Mutating a nanobody against a plant LRR protein

The target is plant intracellular Ras-group-related LRR protein 7, from Poaceae, possibly just one domain of it: MGCCSSRSSDSPASRVTRWRSTGIVALRDARLKEVPNEVLQVGNSLRTLDLTNNKLVEIPQEIGTLANMQRLVYVFFHVQP

The starting nanobody, numbered sequentially along its chain: QVQLVQSGGGLVQAGGSLRLSCAASVRLSSILVMGWYRQAPGKQRELVADIYFNGRTNYADSGKGRFTISRDNAKNTVYLQMNRLKPEDTAVYYCHARLFKSLTEDAWGQGTQVTVSS

Predicted complex (target, then binder):
């Protein structure tokens, strides 16, 4: 009879570690008004950032400096001039 | 508030080339996407080409294969090289930028006339 153990890894540090290993952050449908700071902690490991269906009005400028970014997805708004 | 200063444009014969320039008042690292729209009389403003912060580009079908968008980060400037121009490319061309810090507010240049005569 083995001992039952569970790993809870929803802490911010655990999320960053997981995201760094995959290079993928998906935070869809989360009612976000801002990008969580943990996303910036992924750093140059970040290749895909999916923020689909949130309430963002801005993205941290630091995201624009990340050298390995291949894909950024967010709700795209065009206002007719 | 971002300022976009356009240069280039003018009158050219069909088959000719023009290069449009657009200089931003901020570093391009602040800009999520920058590019060009155009509007001919009686038509809606349409995307011509844009370039994203990571270098990814998109082109409208009307200019694909003839137009090239590029940037020079040191000069905070984006260029549209337009080759093999046709009379149907005649329009006012507008530089456009959307910043990371203001996804809901776009910046626009003043526009420049491009006229392609046959």
């Amino acid at each position: 009879m083995g001992c039952c153990s569970s790993r809870s890894s929803d802490s911010p540090a655990s999320r960053v570690t997981r995201w760094r290993s995959t290079g993928i952050v998906a935070l869809r449908d989360a009612r976000l008004k801002e990008v969580p700071n943990e996303v910036l902690q992924v750093g140059n490991s970040l290749r895909t950032l999916d923020l689909t269906n949130n309430k963002l009005v801005e993205i941290p400028q630091e995201i624009g400096t990340l050298a390995n970014m291949q894909r950024l997805v967010y709700v795209f708004f065009h206002v007719q001039p | 508030q971002v300022q976009l200063v356009q240069s280039g444009g003018g009158l050219v014969q069909a088959g000719g080339s023009l290069r449009l320039s657009c200089a931003a008042s901020v570093r391009l690292s602040s800009i999520l996407v920058m590019g060009w729209y155009r509007q001919a009389p009686g038509k809606q403003r349409e995307l011509v080409a844009d370039i994203y912060f990571n270098g990814r580009t998109n082109y409208a079908d009307s200019g694909k294969g003839r137009f090239t968008i590029s940037r020079d980060n040191a000069k905070n400037t984006v260029y549209l090289q337009m080759n093999r121009l046709k009379p149907e490319d005649t329009a006012v061309y507008y530089c456009h930028a959307r910043l990371f810090k203001s996804l809901t507010e776009d910046a626009w240049g003043q526009g420049t006339q491009v006229t392609v005569s046959s």

All structures and binding outcomes here are computed predictions, not measurements.

Binder F100 lies against target I59, Q61 and G64, and binder L103 against L56 through I59 and Y74. Is changing F to W at position 100 and L to M at position 103 harmful or helpful to the complex? Harmful, the prediction says. No reliable pose emerges. These CDR3 residues also make backbone hydrogen bonds to target I59 and V57, which a bulkier ring or a more flexible chain could disturb, but neither mutation can be singled out.

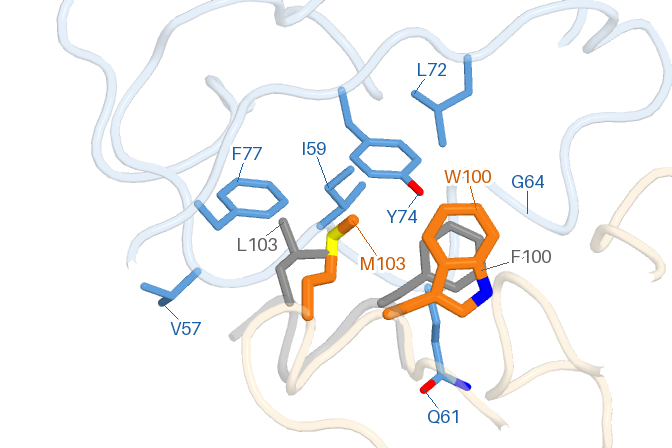
F to W at 100 and L to M at 103 near target V57, I59, Q61 and Y74, with old side chains gray, new ones orange and target residues blue. The close-ups each come from a single predicted structure, whose polar contacts are dashed; some don't hold up in repeat predictions, and the text doesn't count them.

What does F to Y at position 100, with S to N at position 102, do to binding, given that binder S102 only grazes target V57 and E58? It leaves predicted binding about unchanged. Y100 keeps the phenylalanine's contacts and N102 brushes V57. The pair is tolerated but not carried forward.

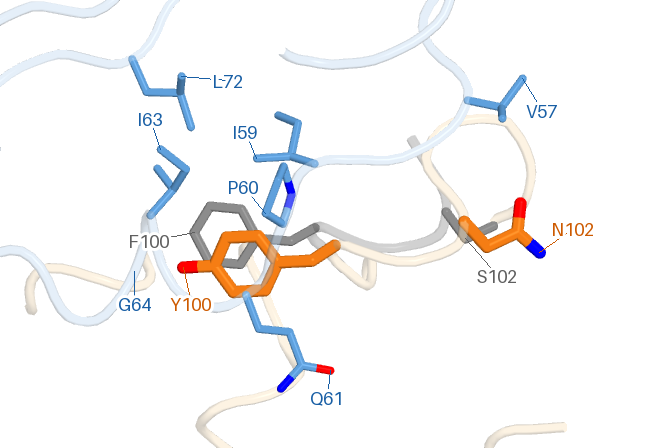
F to Y at 100 and S to N at 102, with target V57, I59, Q61 and G64.

What is the expected effect of replacing that lightly touching serine alone, S to M at position 102? Negative. The complex has no dependable pose. A long, greasy side chain may suit this spot less than a small polar one.

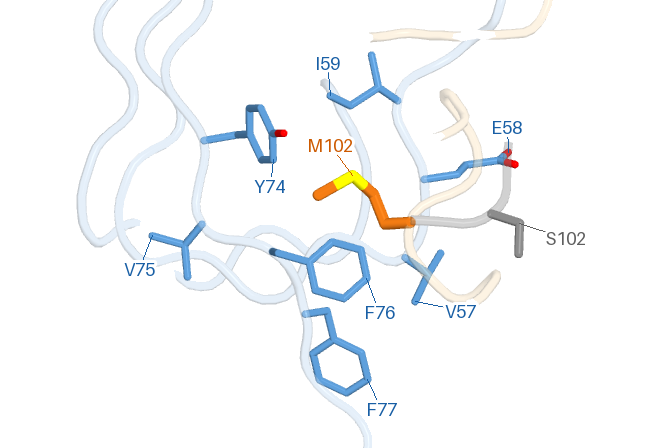
S to M at 102, with target V57, E58 and I59.

Does S to G at position 102, removing the side chain beside target V57 and E58, raise binding? It doesn't; it lowers predicted binding, and the pose is again uncertain. Glycine may loosen the loop between the backbone hydrogen bonds at binder positions 100 and 103.

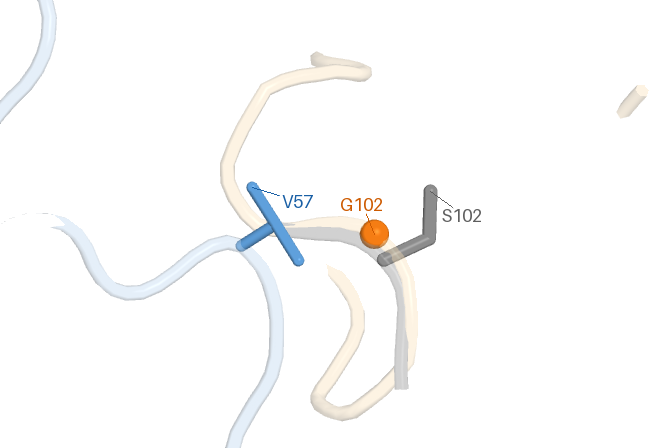
S to G at 102, with target V57.

Binder L103 contacts target L56 through I59 and Y74. How is L to S at position 103 expected to compare with the current lead, still the starting design? Binding is likely far weaker, and no trustworthy pose is found. A small polar serine probably leaves this largely hydrophobic patch uncovered.

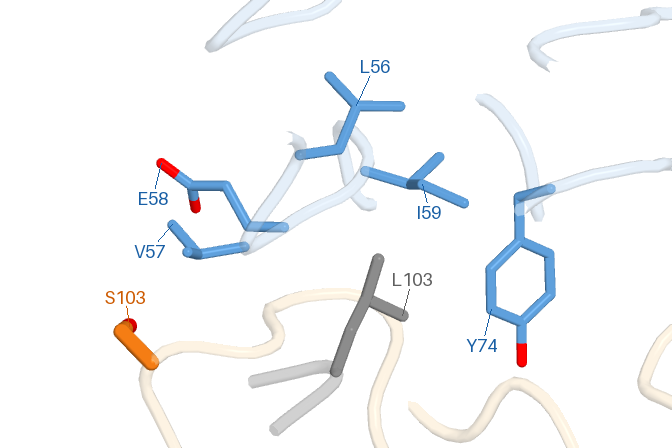
L to S at 103, laid onto the earlier pose, with target L56, V57, I59 and Y74.

Binder S30 in CDR1 hydrogen-bonds to target Q61, and binder T104 rests on V57. Is S to A at position 30, with T to R at position 104, harmful or helpful? It is predicted to help, and this design becomes the current lead. A30 gives up the hydrogen bond and only skims Q61, while R104 still rests on V57. Arginine's reach may be useful, but this step cannot divide the credit.

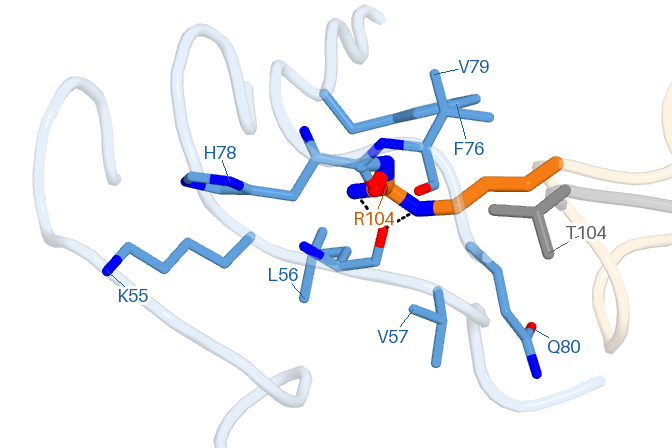
T to R at 104, with target L56, V57 and F76.

In CDR2, binder F53 sits against target G64, M69 and L72, and binder N54 hydrogen-bonds to the backbone of M69 and Q70. What do F to E at position 53 and N to D at position 54 do to binding? They severely impair it in the prediction, leaving no credible pose. Glutamate would bring charge onto a nonpolar patch, and aspartate lacks asparagine's hydrogen-bond donor. Either or both could be responsible.

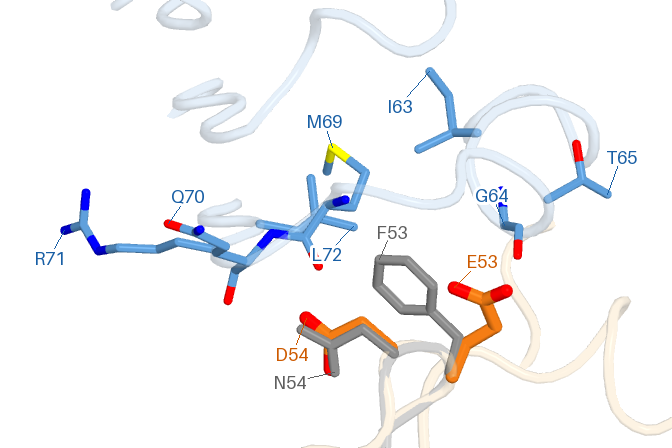
F to E at 53 and N to D at 54, laid onto the earlier pose, with target G64, M69, Q70 and L72.

Binder R98 hydrogen-bonds to target Y74 in the current lead. What is the predicted effect of R to F at position 98? Negative. F98 leans on target H78 instead, and that contact apparently does not repay the lost bond.

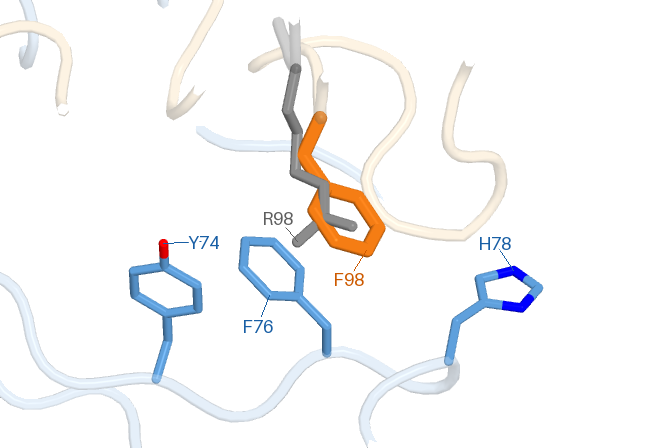
R to F at 98, with target Y74, F76 and H78.

Does F to Y at position 53, adding a hydroxyl to the ring against target G64, M69 and L72, raise binding? No, modelled binding falls. Y53 keeps G64 and L72 but loses M69. Binder L32 also leaves target Y74, and binder N54 loses its bond to Q70, suggesting that the hydroxyl nudges the binder out of a snug fit.

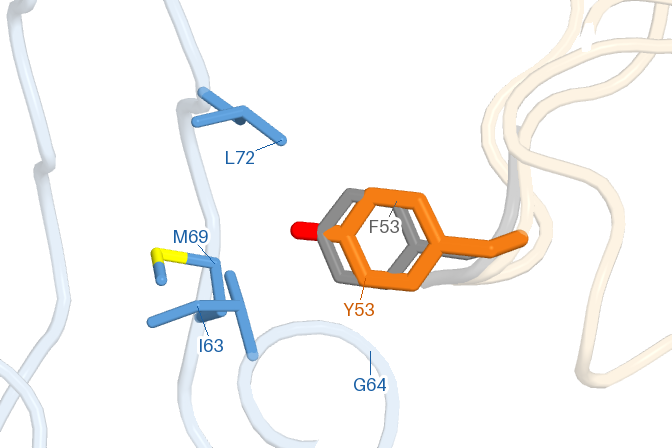
F to Y at 53, with target G64, M69 and L72.

How should F to Y at position 100, this time alone, compare with the current lead, whose F100 touches target I59, Q61 and G64? Binding is likely impaired. Those contacts and the backbone bond persist, so they do not explain the drop. The earlier neutral result included N102 and came before A30 and R104, so context may matter.

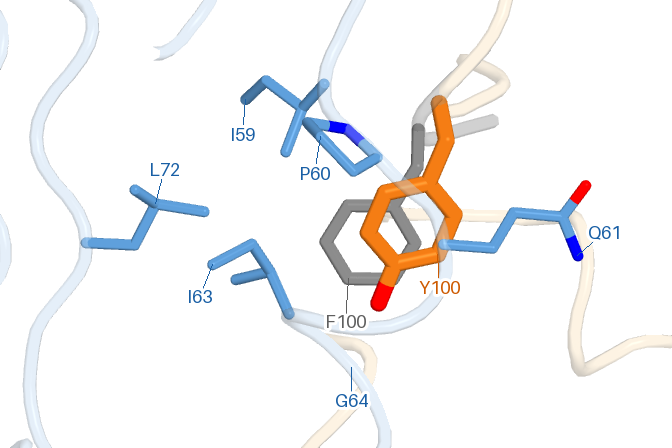
F to Y at 100, with target I59, Q61 and G64.

Is F to L at position 100, removing the ring from that same patch, harmful or helpful? Very harmful, by prediction, with no reliable pose. Leucine is hydrophobic too, so the site probably needs phenylalanine's size and flat shape.

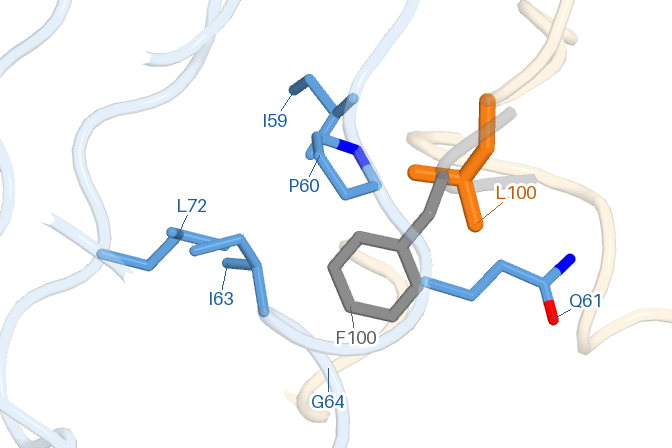
F to L at 100, with target I59, Q61 and G64.

In the current lead, binder L103 touches target L56 through I59, Y74 and F76. What does L to I at position 103 do? It enhances predicted binding and is carried forward. I103 keeps those contacts and the backbone bond to V57, although binder K101 loses its salt bridge to target E58. Isoleucine branches next to the backbone and favors an extended chain, which may steady the pairing with the target.

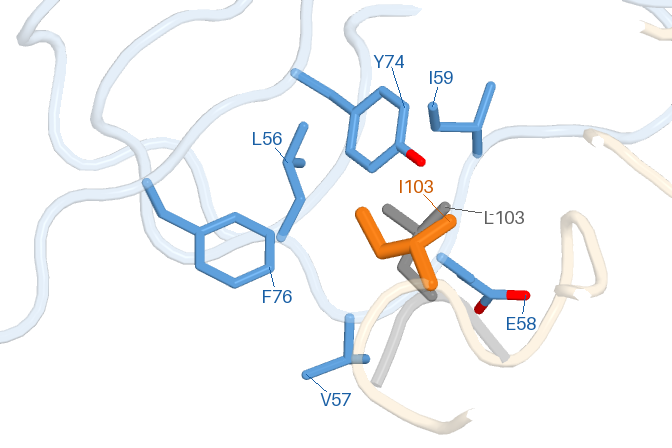
L to I at 103, with target L56, V57, I59, Y74 and F76.

Binder Y52 in CDR2 has no consistent contact with the target. What is the computed effect of Y to E at position 52? Positive, and the mutation joins the current lead. E52 makes no lasting contact either, so contacts cannot explain the gain. An indirect effect on loop shape or local charge is possible.

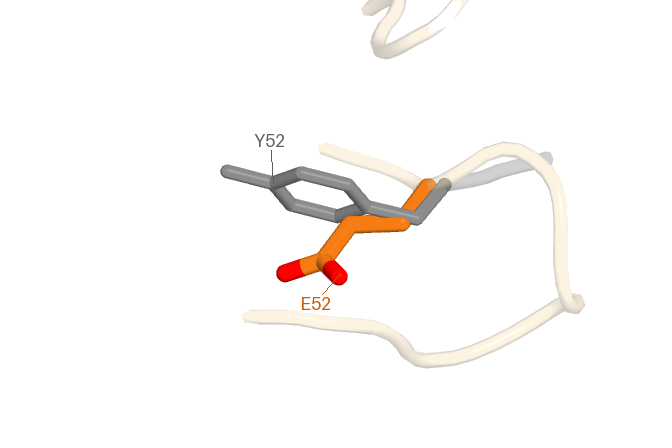
Y to E at 52, with no target residue near enough to draw.

Binder S102 still grazes target V57 and E58, and I103 covers L56 through I59 and Y74. Does S to G at position 102, with I to L at position 103, raise binding? It doesn't; predicted binding drops. G102 brushes only V57, L103 keeps the isoleucine's contacts, and binder K101 gains one with target Q61. Both mutations could make the loop less firm.

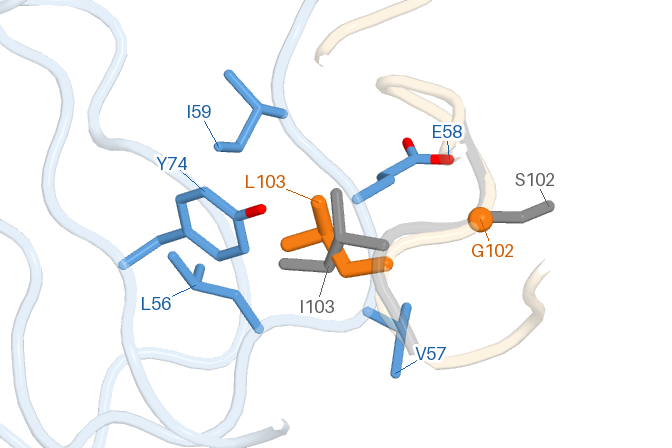
S to G at 102 and I to L at 103, with target L56, V57, I59 and Y74.

What is expected from I to L at position 103 alone, on that same patch, relative to the current lead? Likely weaker binding. Leucine keeps every contact and even adds target F76. The preference for isoleucine therefore holds in both directions, and seems to reflect shape more than the extent of contact.

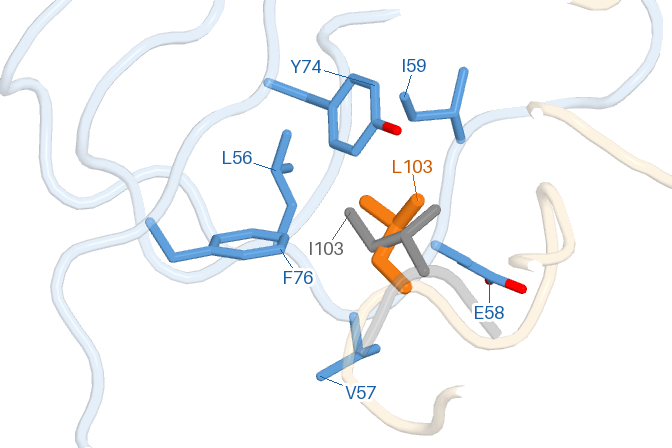
I to L at 103, with target L56, V57, Y74 and F76.

Binder R98 now both hydrogen-bonds to target Y74 and lies against it. Is R to S at position 98 harmful or helpful? Harmful, in the model. S98 hardly reaches Y74, and a new contact between binder L32 and target I59 does not compensate. With the phenylalanine result, this suggests a need for both length and a polar tip.

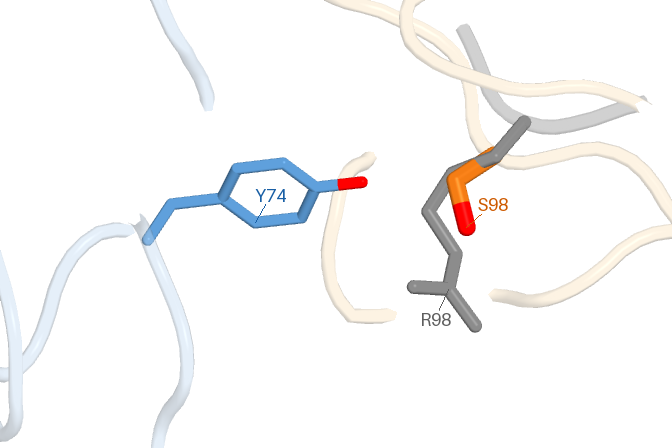
R to S at 98, with target Y74.

In the current lead, binder R104 hydrogen-bonds to the backbone of target N54 and L56 and rests on V57 and F76. What does R to Q at position 104 do to binding? It impairs predicted binding. Q104 keeps L56 and V57 but loses N54 and F76, probably because glutamine is shorter and has fewer hydrogen-bond donors.

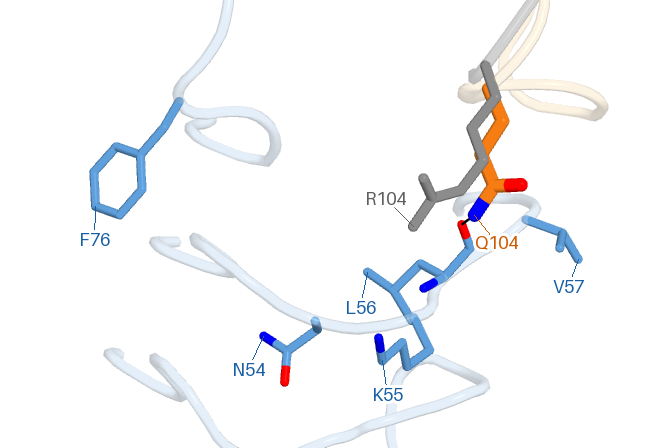
R to Q at 104, with target N54, L56, V57 and F76.

The best design carries S to A at position 30, Y to E at position 52, L to I at position 103 and T to R at position 104. It is predicted to bind far better than the start, with a confidently modelled interface.

Its sequence is: QVQLVQSGGGLVQAGGSLRLSCAASVRLSAILVMGWYRQAPGKQRELVADIEFNGRTNYADSGKGRFTISRDNAKNTVYLQMNRLKPEDTAVYYCHARLFKSIREDAWGQGTQVTVSS

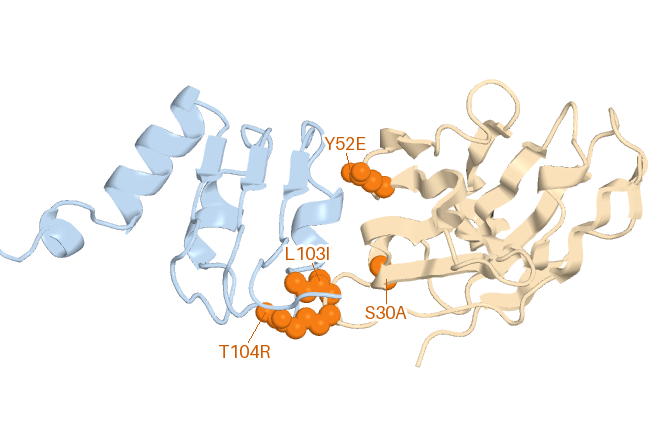
The final complex, target pale blue and binder pale orange, with side chains that differ from the start as orange spheres.

The predictions favor a CDR3 that pairs its backbone with target V57 and I59, with phenylalanine at binder position 100 and isoleucine at 103 covering the neighboring surface. They favor arginine at 98 to reach target Y74, and at 104 to reach the backbone of target N54 and L56. In CDR2, they favor phenylalanine at 53 on target G64, M69 and L72, beside an asparagine at 54 bonding to the target backbone. Glutamate at 52 helps for unclear reasons, while the hydrogen bond from binder S30 and the salt bridge from K101 appear dispensable.

The predictions argue against leucine at 100, serine at 103, the acidic pair at 53 and 54, tyrosine alone at 53 or 100, glycine or methionine at 102, and shorter replacements for either arginine. On this target, even closely related side chains are often not interchangeable.